# A nanobody against a Brassicaceae 3'-5' exonuclease domain-containing protein

Our target is a 3'-5' exonuclease domain-containing protein from Brassicaceae, possibly a single domain of it: MYRPPLYKLGGARIQTTVVYKSNNDPIDDIVQTFLSNAGNKKKIIGLRTERAQNERRKYQTALLQLCDGDHCLIVQVPEDKNLPHSLFNFLNLPDFSFVGIGINKTLANLENEIGLTCSNAVEVGSSSWDLLNKTEKKCRIVRKFVSVTKPTSAISQDWKYLFFPNQIELATANCLLCIQNWEHAHGYKLIDSRRLFVFFSFFV

Our starting nanobody, numbered sequentially along its chain, is: EVQLQASGGGLVQAGGSLRLSCAASRSLFSFLSAGWYRQAPGKQRELVASISNDGITLYPDSVKGRFAISRDNAENTVYLQMNSLKPEDTAVYYCNTMDSRFRQFWGQGTQVTVSS

The predicted pose of the binder on its target:
Amino acid sequence: MYRPPLYKLGGARIQTTVVYKSNNDPIDDIVQTFLSNAGNKKKIIGLRTERAQNERRKYQTALLQLCDGDHCLIVQVPEDKNLPHSLFNFLNLPDFSFVGIGINKTLANLENEIGLTCSNAVEVGSSSWDLLNKTEKKCRIVRKFVSVTKPTSAISQDWKYLFFPNQIELATANCLLCIQNWEHAHGYKLIDSRRLFVFFSFFV
Amino acid sequence: EVQLQASGGGLVQAGGSLRLSCAASRSLFSFLSAGWYRQAPGKQRELVASISNDGITLYPDSVKGRFAISRDNAENTVYLQMNSLKPEDTAVYYCNTMDSRFRQFWGQGTQVTVSS
């Protein structure tokens, strides 16, 4: 039985499914996983893209990532731009909020390039890991809760092809950061406080 | 199922060199990439080097210029040449591969210890 790889990102545990250009079948299953995640009470989905030059040296969207804090879907955008209706429908559900850094530009590119729209998009801040990290250090008491941070293996990436596990880890982390920015802005945690309580019980 | 056997670790003086080997139980052509990670006590596992099936290599800044990954498809073996070793390179080193379905396979670690 296949299980998606698990990525440990600043204490978050994310199962990431990558959909390769030639096989869209897993998208429907992961959309169902997002729809059925009872732990995502606020129905917040991180939305991110990565861009690269294609075979004709034209700069375009290479990856689309969606993350609910437990699962991440990474879609390699196929050359024919043909994606399942379930993905299009999911992005336009009224109950879900799609949160992203620079999301207006991201959605403009997605609509222009593949006709994909998103009804409930929320901008959650700057796109800089460095700016976010500086702001959190300056502006608040260090929290004991688990938070997303940039992976230690993060390195400069060409997103044209997904050959390496560290690209998948970084793409997952980039999408999870959108949720972290939303939590920061709203004072909300997606991580279950029972996990923190259980941790202190074992050590107290 | 894929088996990876890492070897070549040991104790070396700072400034020295080691060559790690990772023998795969199936053809390296069946993988998108192969690579090396390391984990020091109390730290997260981190990428050291990766090589794609078409020869693209990837290194973090901490090892770039000192470490070189290569592959021998005839022997189904991935190598990590480690030069100018530093005490900070002390860790357990793990080889890894990823197939076309994005499944990762890990070898058992080999200890590298760099003394000052």

Every structure and binding outcome here is a prediction from a modelled interface, and none is measured.

## Round 1: p.Phe102Val

Introducing p.Phe102Val into the binder increases its predicted affinity. In CDR3, the phenylalanine rests against target Val18, Tyr20, Leu162 and Ile168; valine gives up Leu162 and picks up Pro5. The pose also shifts, bringing binder Leu32, Ile56 and Arg101 against target Tyr20, Tyr161 and Tyr2, respectively. A compact, branched hydrophobe may let the whole nanobody settle better. This variant becomes the parent sequence, the best design so far, on which we build.

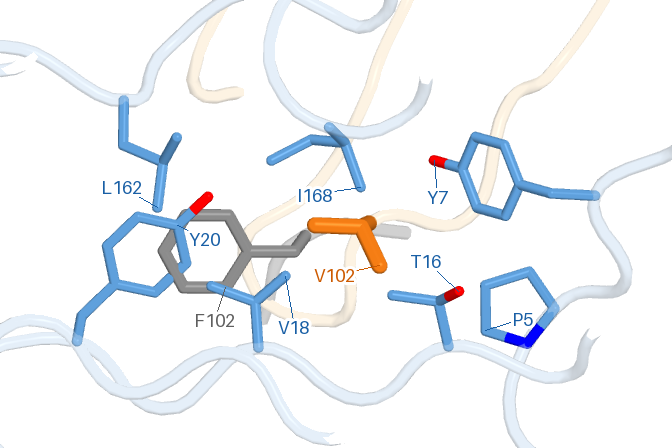
Here is p.Phe102Val, old side chain gray and new orange, with target residues including Pro5, Val18, Tyr20 and Ile168 in blue. Throughout, dashed lines are the polar contacts of just the one model drawn; the description keeps to bonds found in a majority of the models.

## Round 2: p.Tyr59Arg

The thing to know about p.Tyr59Arg is that it strengthens the predicted interaction. This CDR2 tyrosine only grazes target Ala154, and the positively charged arginine finds no lasting partner, so its contacts don't explain the gain. We carry the substitution forward.

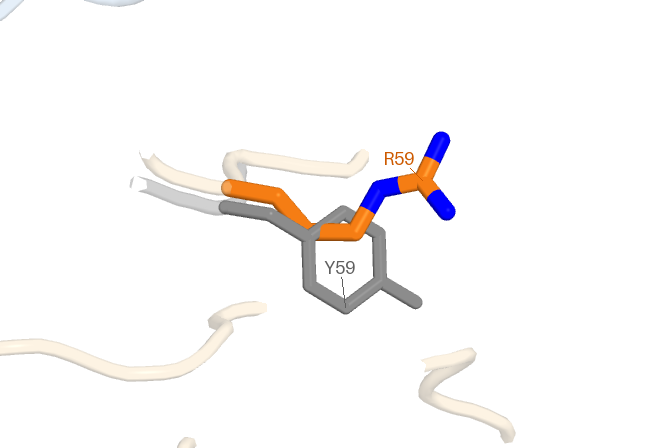
We see p.Tyr59Arg, with no target residue near enough to draw.

## Round 3: p.Leu32Ile

The p.Leu32Ile variant, set against the parent sequence, is predicted to be a far weaker binder. In CDR1, isoleucine keeps leucine's contact with target Tyr20 and adds Phe163. But look at CDR3: binder Arg101 gains a backbone hydrogen bond to target Tyr2, while binder Val102 loses the one it now makes to target Tyr7. Branching closer to the backbone may disturb the neighbouring loop. We keep leucine.

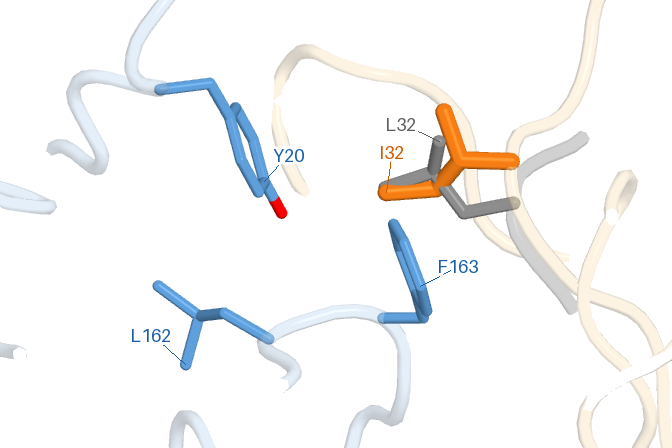
Here p.Leu32Ile appears beside target Tyr20, Leu162 and Phe163.

## Round 4: p.Phe29Ser and p.Arg103His

Together, p.Phe29Ser and p.Arg103His make predicted binding stronger. Position 29, in CDR1, has no persistent target contact before or after. In CDR3, arginine only brushes target Pro5, whereas histidine lies against it. Ring-against-ring packing could help, but we cannot divide the credit. Both substitutions join the parent sequence.

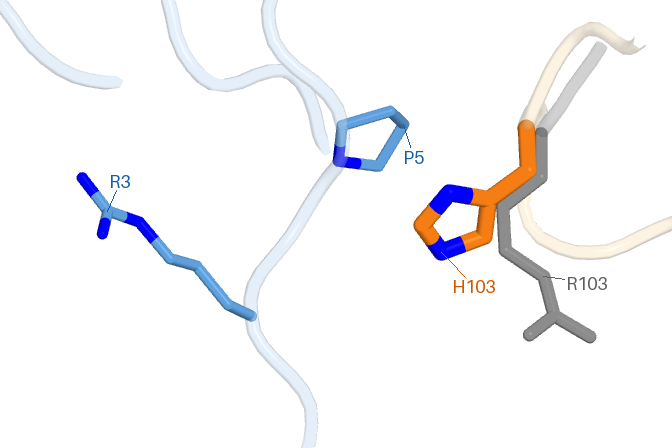
This is p.Arg103His with target Arg3 and Pro5.

## Round 5: p.Ser33Ile

Introducing p.Ser33Ile greatly decreases predicted affinity. This CDR1 serine hydrogen-bonds to the backbone of target Phe163 and sits against Phe164. With isoleucine, the binder cannot be placed reliably, so we have no new contacts to inspect. Presumably the spot suits a small polar group. Serine stays.

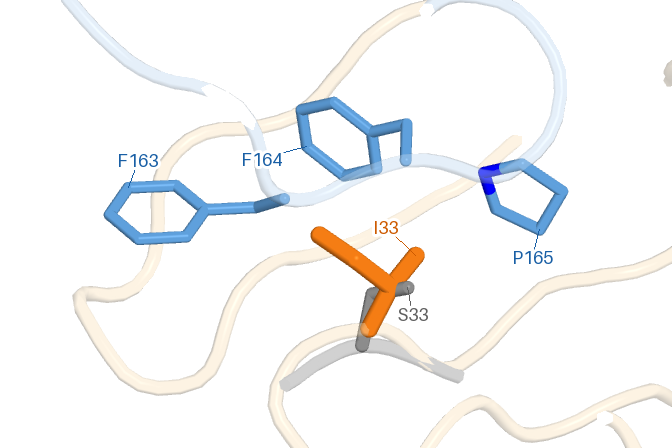
We see p.Ser33Ile laid onto the parent pose, beside target Phe163, Phe164 and Pro165.

## Round 6: p.Ser52His

What matters about p.Ser52His is that it sharply weakens the modelled interaction. Binder Ser52, in CDR2, tucks against target Phe163 and Phe164. Histidine yields no dependable pose, perhaps because its ring crowds those two. We set it aside.

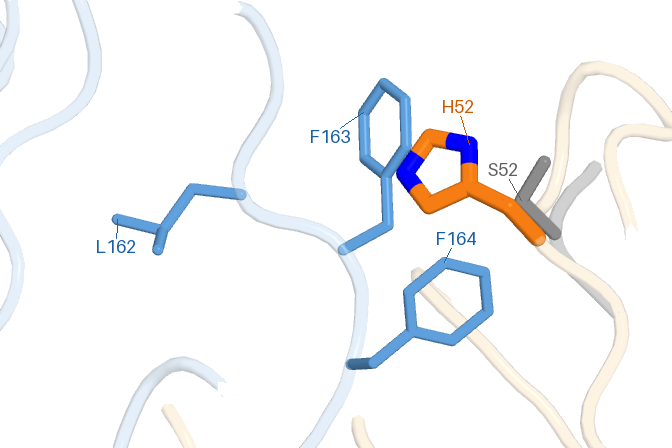
Here p.Ser52His is overlaid on the parent pose, near target Leu162, Phe163 and Phe164.

## Round 7: p.Ser33Phe

Compared with the parent sequence, the p.Ser33Phe variant is a much weaker predicted binder. You might imagine it stacking with target Phe163 and Phe164, but no convincing arrangement emerges. The ring cannot replace serine's hydrogen bond and probably lacks room. We discard it.

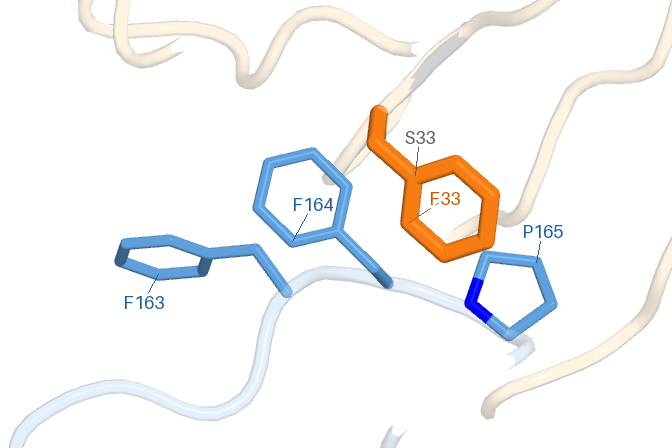
On the parent pose, p.Ser33Phe appears with target Phe163, Phe164 and Pro165.

## Round 8: p.Arg101Gln and p.Val102Met

Combining p.Arg101Gln and p.Val102Met makes computed binding far weaker. Glutamine preserves arginine's packing with target Tyr2 and adds a backbone hydrogen bond there. Methionine reaches target Tyr20 but loses valine's packing and hydrogen bond with Tyr7. Binder Met98 and His103 also let go of target Phe163 and Pro5, respectively. The longer methionine may displace CDR3, though either substitution could be responsible. We keep neither.

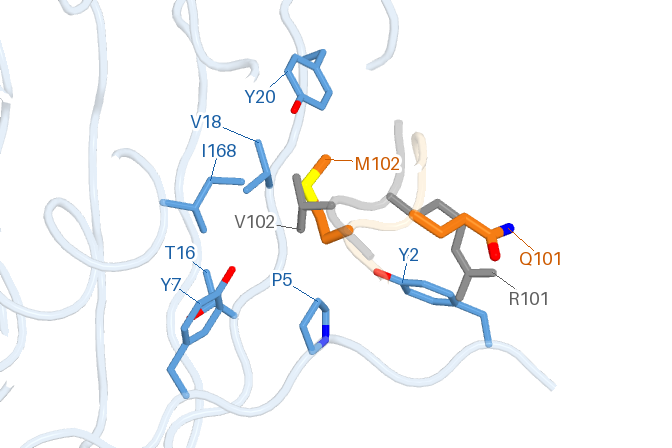
Here are p.Arg101Gln and p.Val102Met, with target residues including Tyr2, Pro5, Tyr7 and Tyr20.

## Round 9: p.Ser33Asp

Putting p.Ser33Asp into the binder decreases its predicted affinity. Aspartate still touches target Phe164, but in a different pose, exchanging serine's bond to the Phe163 backbone for hydrogen bonds to target Asn166 and its backbone. The new bonds apparently don't compensate for leaving the old arrangement. We retain serine.

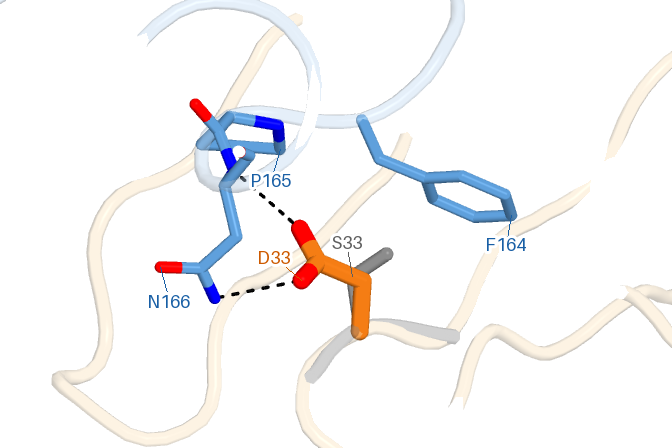
We see p.Ser33Asp with target Phe164, Pro165 and Asn166, the old binder laid onto the new pose.

## Round 10: p.Ser52Tyr

The point about p.Ser52Tyr is that it greatly weakens the predicted interaction. Serine fits against target Phe163 and Phe164, while tyrosine leaves the binder's placement uncertain. As with histidine, bulk is the likely problem, and the parent sequence stands.

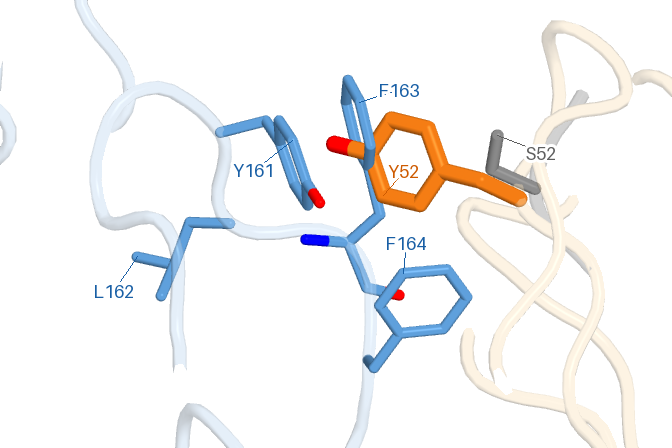
This overlay puts p.Ser52Tyr on the parent pose, by target Tyr161, Leu162, Phe163 and Phe164.

## Round 11: p.Arg59Glu and p.Asn96Val

The variant with p.Arg59Glu and p.Asn96Val is expected to bind far more weakly than the parent sequence. Binder Arg59 only skims target Ile155, and Asn96, in CDR3, only skims target Pro165. Reversing one charge and removing a polar amide leaves no trustworthy pose. Such faint contacts don't explain the loss, and we drop both substitutions.

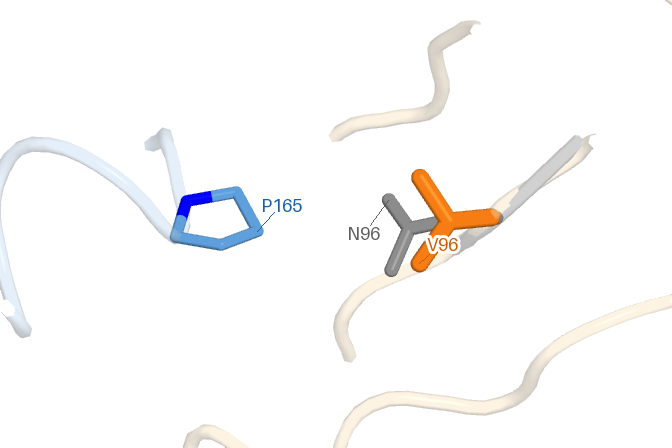
Here p.Asn96Val is laid onto the parent pose beside target Pro165.

## Round 12: p.Ser33Leu

The substitution p.Ser33Leu makes predicted binding much weaker. Leucine has no hydroxyl to offer the backbone of target Phe163, and the complex cannot be modelled with confidence. Since isoleucine behaves likewise, moving the branch point seems no help. We leave it behind.

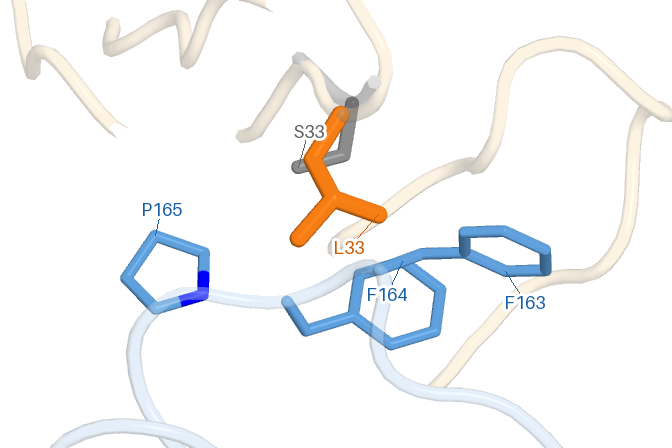
We see p.Ser33Leu on the parent pose, with target Phe163, Phe164 and Pro165.

## Round 13: p.Ser33Arg

Introducing p.Ser33Arg steeply decreases computed affinity. Arginine can donate hydrogen bonds, but it is probably too long for serine's place beside target Phe163 and Phe164, and no reliable pose appears. Serine again stays.

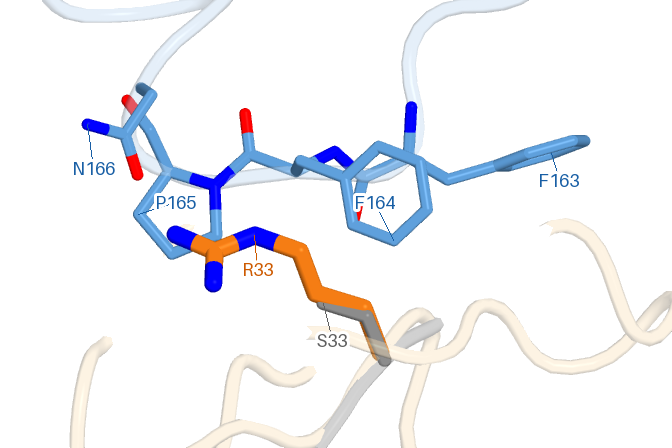
Overlaid on the parent pose, p.Ser33Arg appears with target Phe163, Phe164, Pro165 and Asn166.

## Round 14: p.Leu58Ser

The thing to know about p.Leu58Ser is that it leaves the predicted interaction about the same. This CDR2 leucine touches target Ile155 and Phe164; the smaller, polar serine keeps only Phe164. That contact with Ile155 therefore looks dispensable. With no clear gain, we keep leucine.

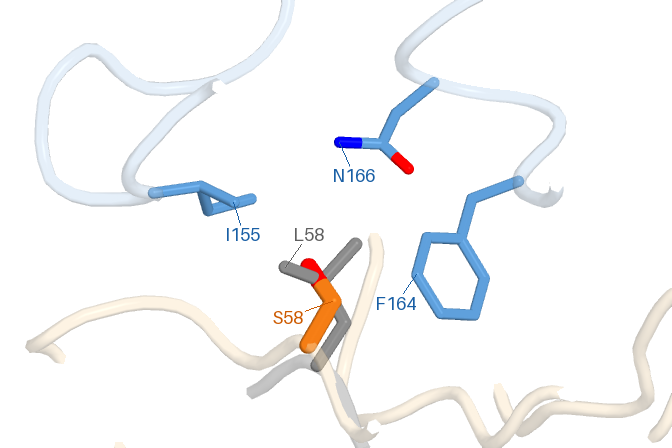
Here is p.Leu58Ser among target Ile155, Phe164 and Asn166.

## Round 15: p.Ser52His and p.Ser100Ala

Set against the parent sequence, the variant with p.Ser52His and p.Ser100Ala is a far weaker predicted binder. Binder Ser52 lies against target Phe163 and Phe164, while Ser100, in CDR3, hardly reaches target Tyr20. The pair gives no credible pose. Histidine alone does the same, so it probably suffices for the loss, and alanine offers no rescue. Neither goes forward.

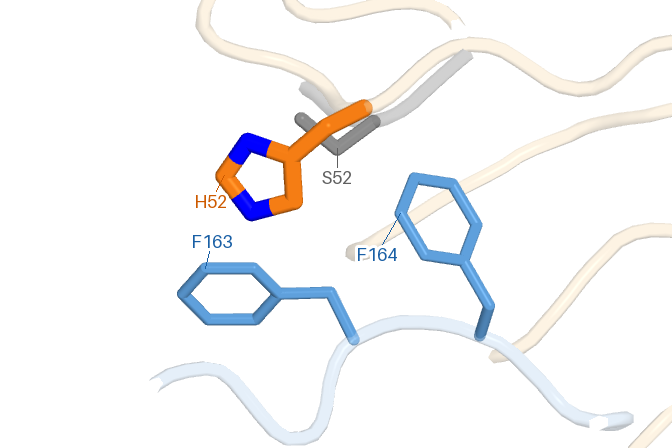
This view shows p.Ser52His with target Phe163 and Phe164.

## Round 16: p.Arg101Gly and p.Val102Gln

Pairing p.Arg101Gly with p.Val102Gln makes modelled binding far weaker. Glycine trades arginine's packing against target Tyr2 for a backbone hydrogen bond. Glutamine keeps target Pro5, Val18 and Ile168 but loses both interactions with Tyr7. Elsewhere, binder Tyr37 gains contact with target Asn166. A looser loop, or a polar amide on a hydrophobic patch, could explain the decline. We discard both.

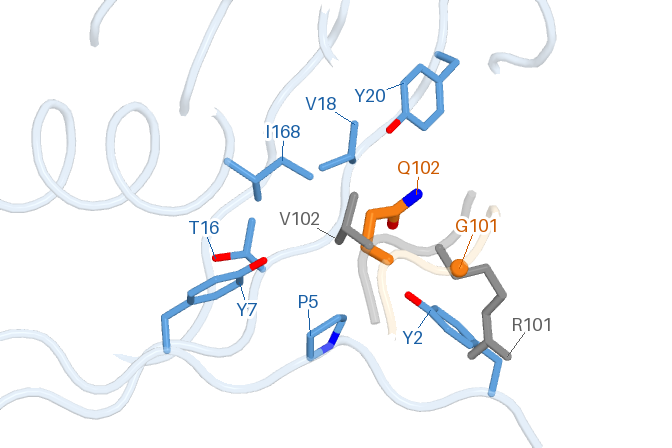
We see p.Arg101Gly and p.Val102Gln, with target residues including Tyr2, Tyr7, Val18 and Ile168.

## Round 17: p.Val102Pro

Introducing p.Val102Pro greatly decreases predicted affinity. Proline holds target Val18 and Ile168 but loses Pro5 and Tyr7, including the backbone hydrogen bond. Binder Ile56 and His103 also lose target Phe163 and Pro5, respectively. Proline restricts the backbone and lacks an amide hydrogen, and either feature could undo the pairing with Tyr7. Valine stays.

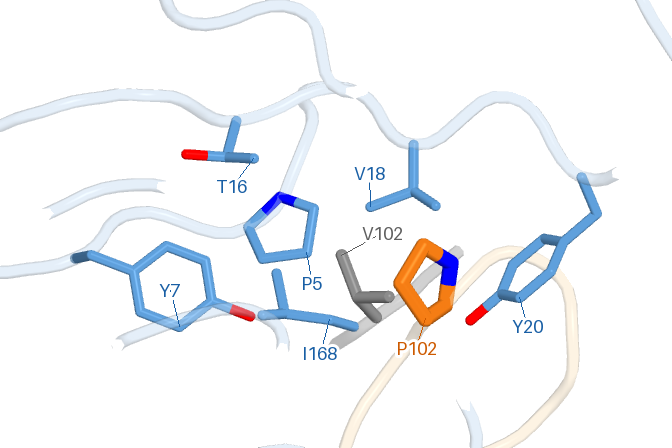
Here is p.Val102Pro, with target residues including Pro5, Tyr7, Val18 and Ile168.

## The design with p.Phe29Ser, p.Tyr59Arg, p.Phe102Val and p.Arg103His

Our best design overall comes from round 4: EVQLQASGGGLVQAGGSLRLSCAASRSLSSFLSAGWYRQAPGKQRELVASISNDGITLRPDSVKGRFAISRDNAENTVYLQMNSLKPEDTAVYYCNTMDSRVHQFWGQGTQVTVSS

It is predicted to bind far more strongly than the starting nanobody, and its interface is modelled with confidence.

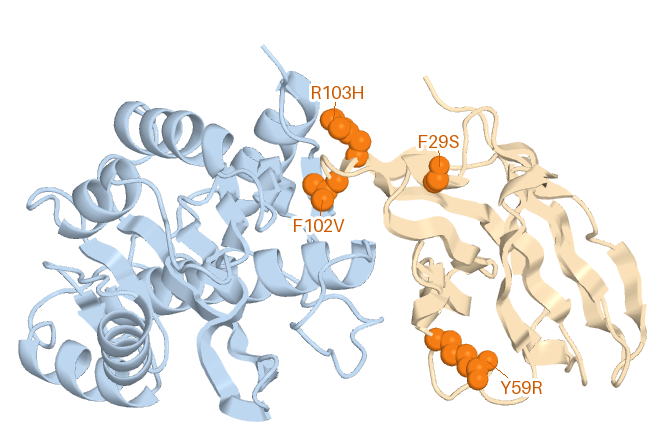
The whole complex shows the target in pale blue and the binder in pale orange, with side chains that differ from the start as orange spheres.

So what does this target want? The predictions favor close packing around its Phe163 and Phe164, supplied by binder Ser33, Ser50, Ser52, Ile56, Leu58 and Met98. At 33, they favor serine, with its hydrogen bond to the target backbone, over every hydrophobic or charged replacement tried. At 52, they favor a small side chain, while 58 tolerates either leucine or serine.

For the patch formed by target Pro5, Tyr7, Val18 and Ile168, they favor compact, hydrophobic valine at binder position 102, its backbone bonded to Tyr7. Around it, binder Leu32, Arg101 and His103 meet target Tyr20, Tyr2 and Pro5, respectively. Binder Arg59 is favored without a clear structural reason, and Ser29 and His103 are supported only as a pair.

The predictions steer us away from larger side chains at binder position 33, rings at 52, isoleucine at 32, and changes that pull the backbone at 102 away from target Tyr7.